Client: Here is the target, an NRDE family protein from Alphaproteobacteria: MCTYLIRFDPDHEWPFLIAGNRDELRARPALPPGRHWDDRADVRAGKDVLAGGTWCGLNDTGVAVAVLNKKQALGPAPGKRSRGEVVLDALDHADAIDGARAIGALDGHAYRPFNLILADNRDAFWIAHDGDATLQVRAIEPGVHLISHNDLDTGPRARTHLARAMDAVPTGDFSDPAAWQGWIDLLSARAGPDAAYWETALNVDVPEMDFGTVSSALIALPRAELALGRHDGVPVAAGEGSAVAQAAPVFLYADGPGDQAPYQPVPD

And the starting design, a 76-residue minibinder: MSIEEKLEKFKKEVGEFIDNVENFLFGRSKFSKEFLLKRVQELQRELEKFKNTQFENEYKFLKKLLIKLKRILEDA

Predicted complex (target, then binder):
Amino acid sequence: MCTYLIRFDPDHEWPFLIAGNRDELRARPALPPGRHWDDRADVRAGKDVLAGGTWCGLNDTGVAVAVLNKKQALGPAPGKRSRGEVVLDALDHADAIDGARAIGALDGHAYRPFNLILADNRDAFWIAHDGDATLQVRAIEPGVHLISHNDLDTGPRARTHLARAMDAVPTGDFSDPAAWQGWIDLLSARAGPDAAYWETALNVDVPEMDFGTVSSALIALPRAELALGRHDGVPVAAGEGSAVAQAAPVFLYADGPGDQAPYQPVPD
Amino acid sequence: MSIEEKLEKFKKEVGEFIDNVENFLFGRSKFSKEFLLKRVQELQRELEKFKNTQFENEYKFLKKLLIKLKRILEDA
């Protein structure tokens, strides 16, 4: 059961920010983000060794995708496809809008319910699968958002944390974890002693079940036009740099909650 | 279906079972503890099809994983 914080602002130099935790049984095997699929050489993502797919990733054309369980159906699921395969299918596309069309056309009966976030530097989508044949593709409005196992911006985690996420939007150099500190603090916050706070806490630790936050990721997508030093297709006058090579997407990964493990760049 | 393809399908079934255990532990499952304990025993029996194959390392890992899942359920 995962949580992601999102800021989408198509007019910003960095239109899309996403930061989140993976909550999982600690014994479930996974590989850290990297290039783990020979038939998808342009994908960087963590690998779920059992299911063969991923939960969060980025491709070389600047499409970012994350999937979260929404509600699990009971019983064995023979013939159901893994949700991590949906992430890879979305990352097969060069931009978010084509990925959203492709995923939105899937047969929902082939999958258990999920939330999927799919974005590039122009568009951001929330794709909701509630168990029906048809998936719901919705554009994410500009602003700050929270997604977990509920609909976008709903449920106990959103009620508890969304306003704080709005007050702590990352700024500065996104390749530096310090730029994300306000969101890292939210994602690292544990439950207080008084409640079943695993429904509201973003840093999950349930040692009797060997379950909790096992990793954290930060992704920032740059706006291509600003990276080129252009506003209207005309280069900025004197002093222009080659900003295109310096405006690569940021992908940082911590092998644990962000207060307990350092964020490091995902290798190119 | 080759033995490798059967193993990859089995690994996906174990992954889905872990998801079901997690939902049970957090009160989001319609499954009883008894149903899930029966399911892990079925997976343990199916795993034996991969013993003494070229996949001995995967077999040993999956065996330890299923034992751990069973204990978590028993203690819940």
């Amino acid at each position: 059961m995962c949580t992601y914080l999102i800021r989408f602002d198509p007019d910003h130099e960095w239109p899309f920010l996403i930061a989140g935790n993976r909550d999982e049984l600690r014994a479930r095997p996974a590989l850290p983000p990297g290039r783990h699929w020979d038939d998808r050489a342009d994908v960087r993502a963590g690998k779920d060794v059992l299911a063969g797919g991923t939960w969060c990733g980025l491709n070389d054309t600047g499409v970012a995708v994350a999937v979260l369980n929404k509600k699990q159906a009971l019983g064995p699921a023979p013939g159901k496809r893994s949700r991590g395969e949906v992430v890879l299918d979305a990352l097969d596309h060069a931009d978010a809008i084509d990925g959203a069309r492709a995923i939105g056309a899937l047969d929902g009966h082939a999958y258990r319910p999920f939330n999927l976030i799919l974005a590039d530097n122009r568009d951001a989508f929330w794709i909701a699968h509630d168990g029906d044949a048809t998936l719901q593709v919705r554009a994410i409005e500009p602003g700050v958002h929270l997604i977990s196992h509920n609909d976008l911006d709903t449920g106990p985690r959103a009620r508890t944390h969304l306003a704080r996420a709005m007050d702590a939007v990352p700024t500065g150099d996104f390749s530096d974890p310090a730029a994300w500190q306000g969101w890292i603090d939210l994602l690292s916050a544990r439950a207080g002693p008084d409640a079943a706070y695993w429904e509201t806490a973003l840093n999950v630790d349930v040692p009797e079940m060997d379950f909790g936050t096992v990793s954290s990721a930060l992704i920032a997508l740059p706006r291509a036009e600003l990276a080129l030093g252009r506003h209207d297709g005309v280069p900025v006058a004197a002093g222009e740099g080659s900003a295109v090579a310096q405006a690569a997407p940021v992908f940082l990964y911590a092998d644990g909650p962000g207060d307990q493990a350092p964020y490091q760049p995902v290798p190119d | 279906m080759s033995i490798e393809e059967k193993l990859e399908k089995f690994k996906k079934e174990v992954g889905e079972f872990i998801d079901n255990v997690e939902n049970f532990l957090f009160g989001r499952s319609k499954f009883s503890k008894e149903f899930l304990l029966k399911r892990v025993q079925e997976l343990q029996r199916e795993l034996e099809k991969f013993k003494n194959t070229q996949f001995e390392n995967e077999y040993k890992f999956l065996k330890k994983l299923l034992i751990k899942l069973k204990r978590i359920l028993e203690d819940a």

Where does it sit?

Consultant: Its first and third helices lie against the target's strand residues Glu24, Leu25 and Phe211, helical Met209, and loops bearing Arg28, Leu50, Gly75 and Arg112. Every structure and outcome here is computed, not measured.

Client: How would binding shift with Lys11Tyr, Asn20Ser, Glu22Lys and Phe31Tyr? In order, the old residues contact the target's Val49 and Leu50; Arg112; Leu25 and Phe211; and Gly75.

Consultant: It would probably weaken sharply. Lys22 pairs with target Glu24 and both tyrosines pack, but Ser20 loses the Arg112 hydrogen bond. No single cause is isolated.

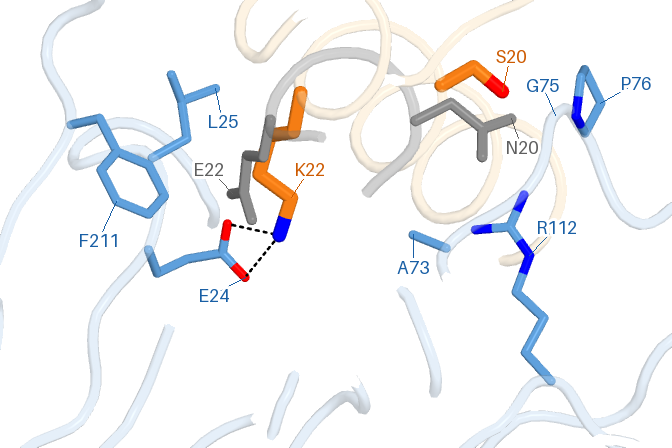
Glu22Lys and Asn20Ser near target Glu24 and Arg112, with old side chains gray, new ones orange and target residues blue. Each close-up shows one of several predicted models, with close polar atoms joined by dashes; some don't hold up in repeat predictions, and the text doesn't count them.

Client: What do Phe26His and Leu65Trp do? Phe26 rests against target Trp198, Met209 and Phe211, and Leu65 against Ala27.

Consultant: The predicted interaction is greatly diminished, with no reliable placement of the binder. Histidine may be too polar for that greasy patch, or tryptophan too bulky.

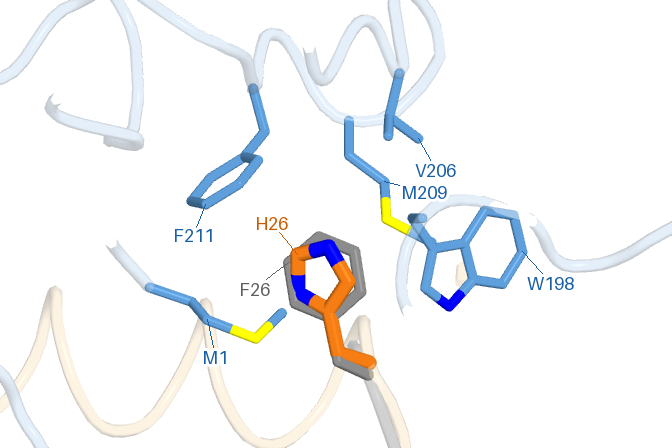
Phe26His overlaid on the parent's pose, beside target Trp198, Met209 and Phe211.

Client: Do Glu16Arg, Glu22Asp and Asn23His strengthen or weaken binding? The old residues pair with target Arg112, hydrogen-bond to target Leu25's backbone and touch Gln72, respectively.

Consultant: They are predicted to weaken it greatly. His23 reaches target Ala73, but the salt bridge and backbone bond disappear while Asp22 still faces acidic Glu24, plausibly a poor trade.

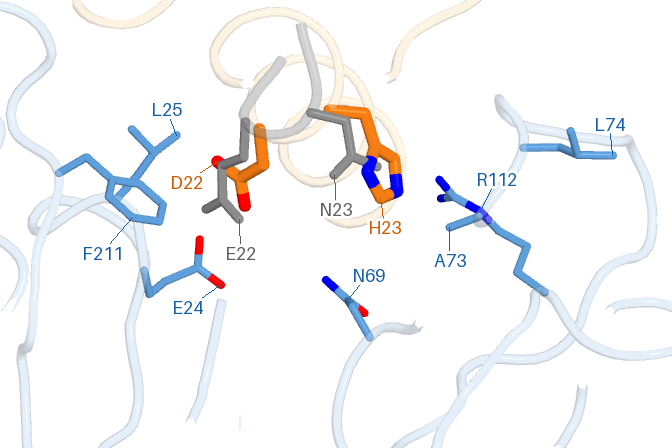
Glu22Asp and Asn23His near target Glu24, Leu25 and Ala73.

Client: How would binding shift with Glu16Val and Asp19Ser? Glu16 pairs with target Arg112, and Asp19 with target Arg28 and Arg83.

Consultant: It would likely weaken severely. Both replacements only graze the arginines, suggesting this basic patch needs an acidic partner.

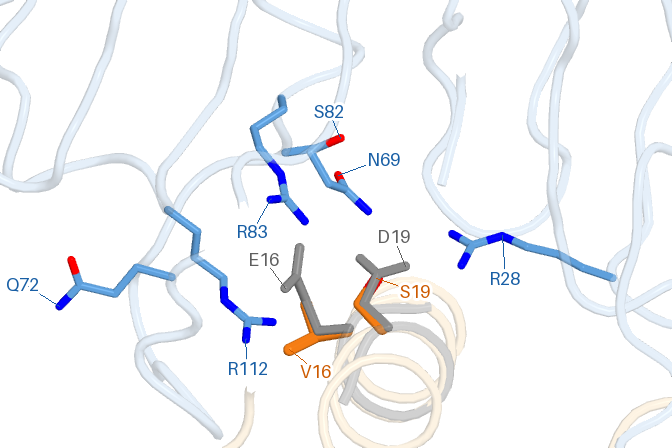
Asp19Ser and Glu16Val near target Arg28, Arg83 and Arg112.

Client: What about Arg28Gln and Leu73Val? The binder's Arg28 touches target Met1, while Leu73 has no lasting contact.

Consultant: The modelled interaction is enhanced, so this variant becomes the parent. Gln28 brushes target Ala73, Val73 stays uninvolved, and binder Asp19 no longer crowds target Glu24. These contacts hardly explain the gain.

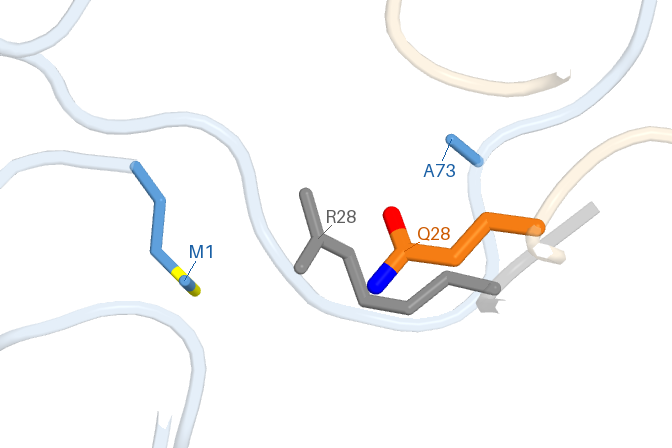
Arg28Gln beside target Met1 and Ala73.

Client: Do Lys11Pro, Lys12Pro, Leu25Ala and Leu65Met help or hurt? The old residues contact target Val49 and Leu50; Ala51 and Glu85; Met209; and Ala27.

Consultant: They are predicted to hurt badly, leaving the binder's position uncertain. Consecutive prolines probably disrupt the first helix, and alanine offers less packing surface.

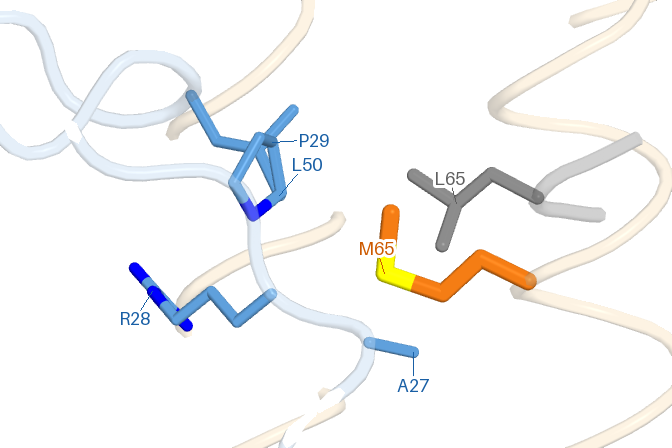
Leu65Met near target Ala27, Pro29 and Leu50.

Client: How would binding shift with Glu22Lys, Phe61Met and Asp75Asn? Glu22 bonds to target Leu25's backbone beside Glu24, Phe61 touches Pro29, and Asp75 has no regular partner.

Consultant: It would probably strengthen, and all three carry forward. Lys22 forms a salt bridge with target Glu24 and lies along target Leu25 and Phe211. Met61 keeps Pro29, and Asp19 gains Arg112. Turning repulsion into attraction plausibly helps, though the earlier Lys22 variant shows it guarantees nothing.

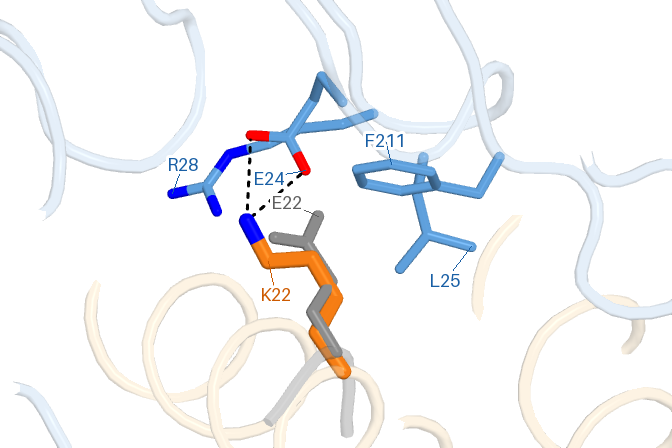
Glu22Lys among target Glu24, Leu25, Arg28 and Phe211.

Client: What do Lys11Phe, Ile18Glu and Lys22Gln do? Lys11 touches target Val49 and Leu50, Ile18 touches target Leu25 and Arg28, and Lys22 pairs with Glu24.

Consultant: The computed interaction is diminished. Phe11 keeps both contacts and Glu18 pairs with target Arg28. However, Glu18 also approaches Glu24, to which Gln22 offers only a hydrogen bond, so the charges probably match less well.

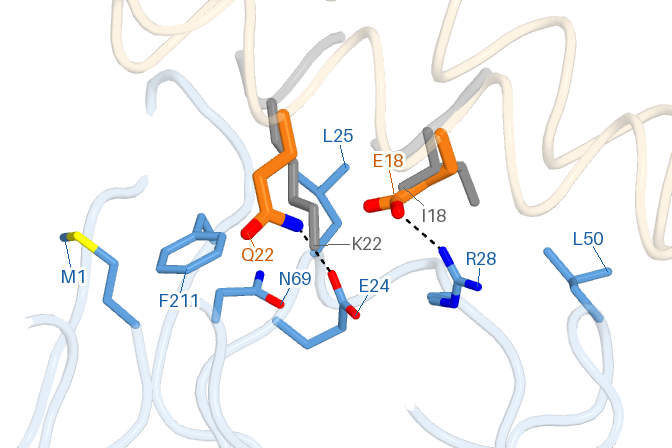
Lys22Gln and Ile18Glu near target Glu24, Leu25 and Arg28.

Client: Do Asn20Gln, Phe26Gln, Gln28Lys and Met61Phe strengthen or weaken binding? The old residues meet target Arg112; Trp198, Met209 and Phe211; Leu74 and Gly75, faintly; and Pro29.

Consultant: They are predicted to weaken it greatly. Phe61 retains Pro29, but Gln20 loses its hydrogen bond, Lys28 has no stable partner, and Gln26 keeps only Trp198. Lost hydrophobic packing is a likely contributor.

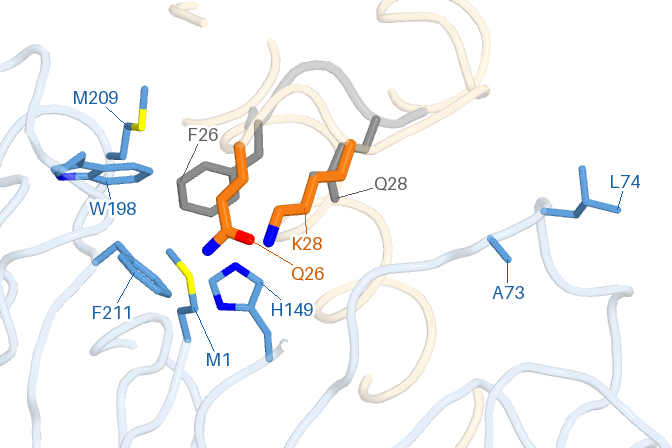
Phe26Gln and Gln28Lys near target Leu74, Trp198, Met209 and Phe211.

Client: How would binding shift with Lys11Val, Glu16Asn and Asp19Glu? Lys11 touches target Val49 and Leu50, Glu16 now skims Ala77 and Pro78, and Asp19 pairs with target Arg28 and Arg112.

Consultant: It would likely weaken sharply. Asn16 bonds to Arg112, and Glu19 engages target Arg28, Arg83 and Asn69. But the longer acid nears Glu24 and Val11 loses Val49, perhaps outweighing those gains.

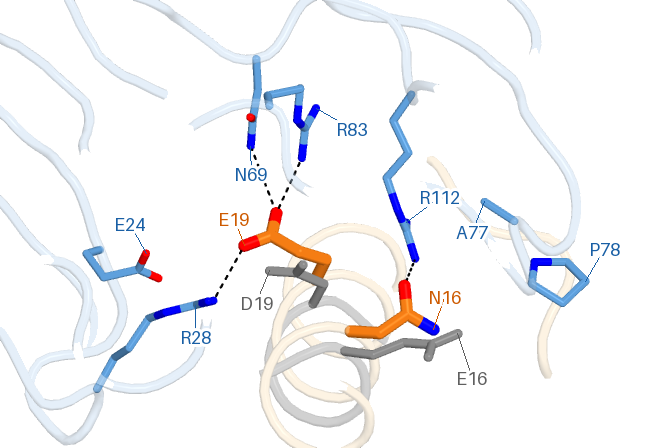
Asp19Glu and Glu16Asn near target Glu24, Arg28, Arg83 and Arg112.

Client: What do Glu16Val, Ile18Ala, Asn23Ala and Ile72Leu do? Ile18 lies against target Leu25 and Arg28. The others make glancing contacts: Glu16 with Ala77 and Pro78, Asn23 with Arg112, and Ile72 with target Leu25, Met209 and Asp210.

Consultant: The predicted interaction is enhanced, making this the parent. Ala23 nestles against target Leu74 and Gly75, and Leu72 against Met209 and Asp210. Binder Phe26 gains Leu74 and Val14 gains Leu50, although Val16 and Ala18 touch little and Asn20 loses its Arg112 bond. Smaller side chains may let the helix settle closer.

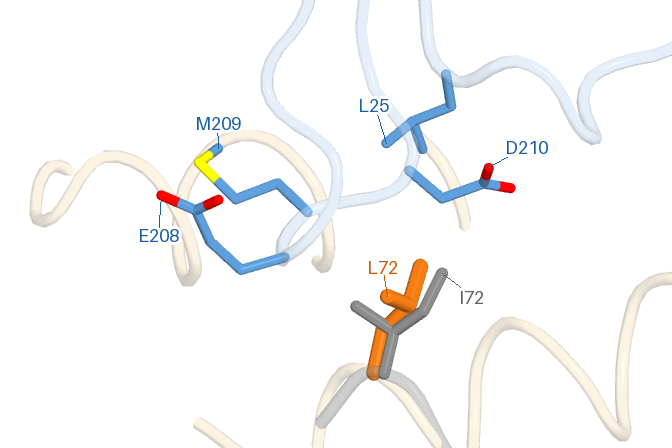
Ile72Leu beside target Leu25, Met209 and Asp210.

Client: Do Ala23Lys and Leu72Val help or hurt? Ala23 contacts target Leu74 and Gly75, and Leu72 contacts Met209 and Asp210.

Consultant: They are predicted to hurt badly. Lys23 only grazes Leu74, which binder Phe26 and Gln28 also lose, and Val72 misses Asp210. Lysine may push the loop away while valine falls short.

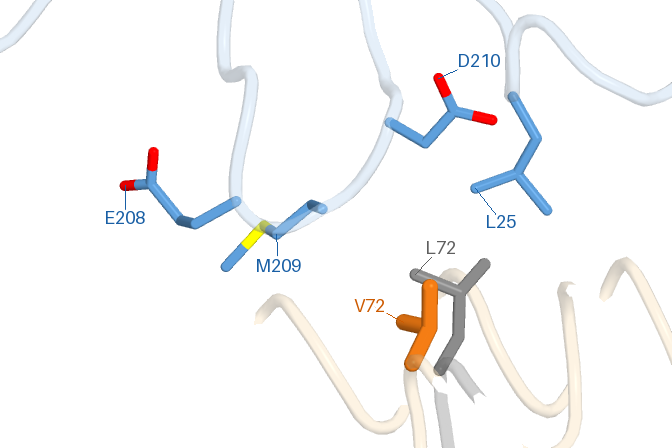
Leu72Val beside target Met209 and Asp210.

Client: How would binding shift with Val16Leu, Lys22Glu, Ala23Leu and Leu25Val? Val16 is free, Lys22 pairs with target Glu24, Ala23 meets Leu74 and Gly75, and binder Leu25 touches Met209.

Consultant: It would probably weaken. Leu16 reaches target Ala77 and Val25 keeps Met209, but Glu22 faces a like charge. Leu23 touches Leu74 while Phe26 and Gln28 lose it, again suggesting crowding.

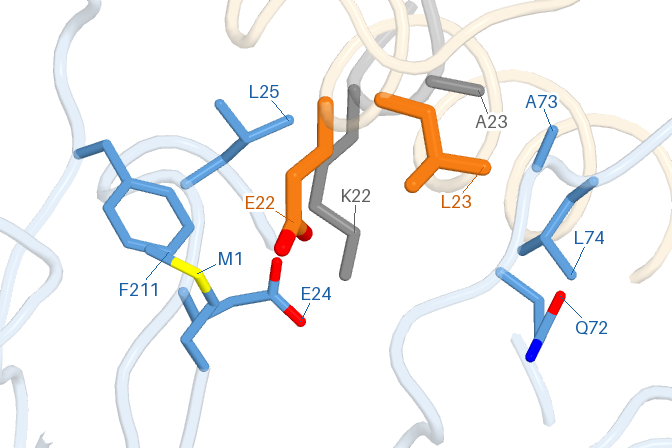
Lys22Glu and Ala23Leu near target Glu24 and Leu74.

Client: What do Lys11Arg, Val16Pro and Lys22Leu do? Lys11 touches target Val49 and Leu50, Val16 is free, and Lys22 contacts target Glu24, Leu25 and Phe211.

Consultant: The modelled interaction is greatly diminished. Arg11 loses Leu50, and Leu22 preserves the packing but not the salt bridge. Pro16 may also distort the helix.

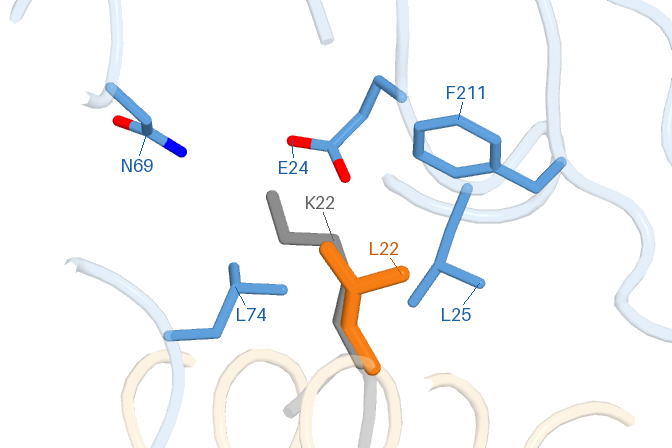
Lys22Leu near target Glu24, Leu25 and Phe211.

Client: Do Ala18Arg and Lys22Glu strengthen or weaken binding? Ala18 brushes target Leu25 and Arg28, and Lys22 pairs with Glu24.

Consultant: They are predicted to weaken it greatly. Arg18 takes over the Glu24 salt bridge but approaches target Arg28, while Glu22 sits near Glu24 and leaves Phe211. Two like-charge pairs probably outweigh the relocated bridge.

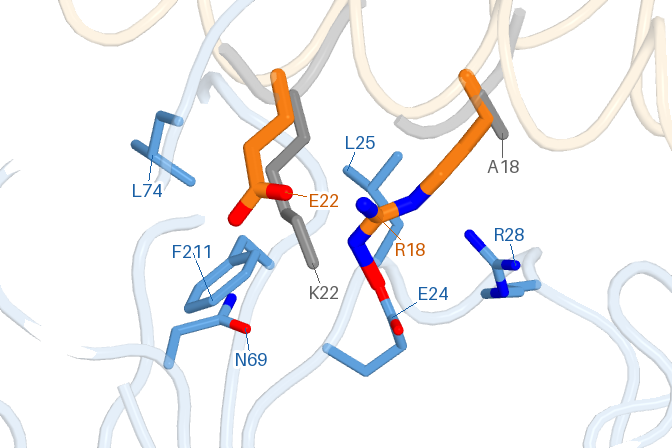
Lys22Glu and Ala18Arg near target Glu24, Arg28 and Phe211.

Client: Which design comes out best?

Consultant: The one combining Glu16Val, Ile18Ala, Glu22Lys, Asn23Ala, Arg28Gln, Phe61Met, Ile72Leu, Leu73Val and Asp75Asn. It is predicted to bind far better than the start, with a confidently modelled interface: MSIEEKLEKFKKEVGVFADNVKAFLFGQSKFSKEFLLKRVQELQRELEKFKNTQFENEYKMLKKLLIKLKRLVENA

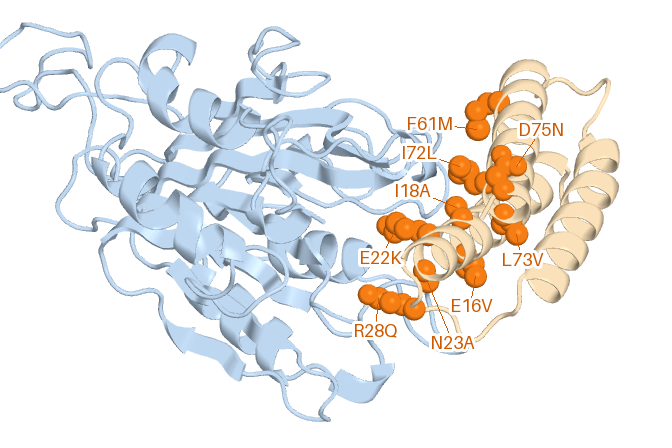
The final complex, with the target pale blue, the binder pale orange and side chains differing from the start as orange spheres.

Client: So what does this target want?

Consultant: Mutations always come in groups, so individual preferences are inferences. The predictions favor Asp19 opposite target Arg28, and Lys22 reaching Glu24 across target Leu25 and Phe211. They favor hydrophobic binder residues Leu25, Phe26 and Leu72 around target Met209, small Ala23 with Gln28 against the Leu74 loop, and little bulk at binder position 18.

Around that core, the best design has Lys11 and Val14 on target Leu50, Met61 and Leu65 on Pro29, and Lys68 paired with Asp210. The predictions discourage prolines in the first helix, extra acids near target Glu24, polar replacements for binder Phe26, and large side chains at binder position 23.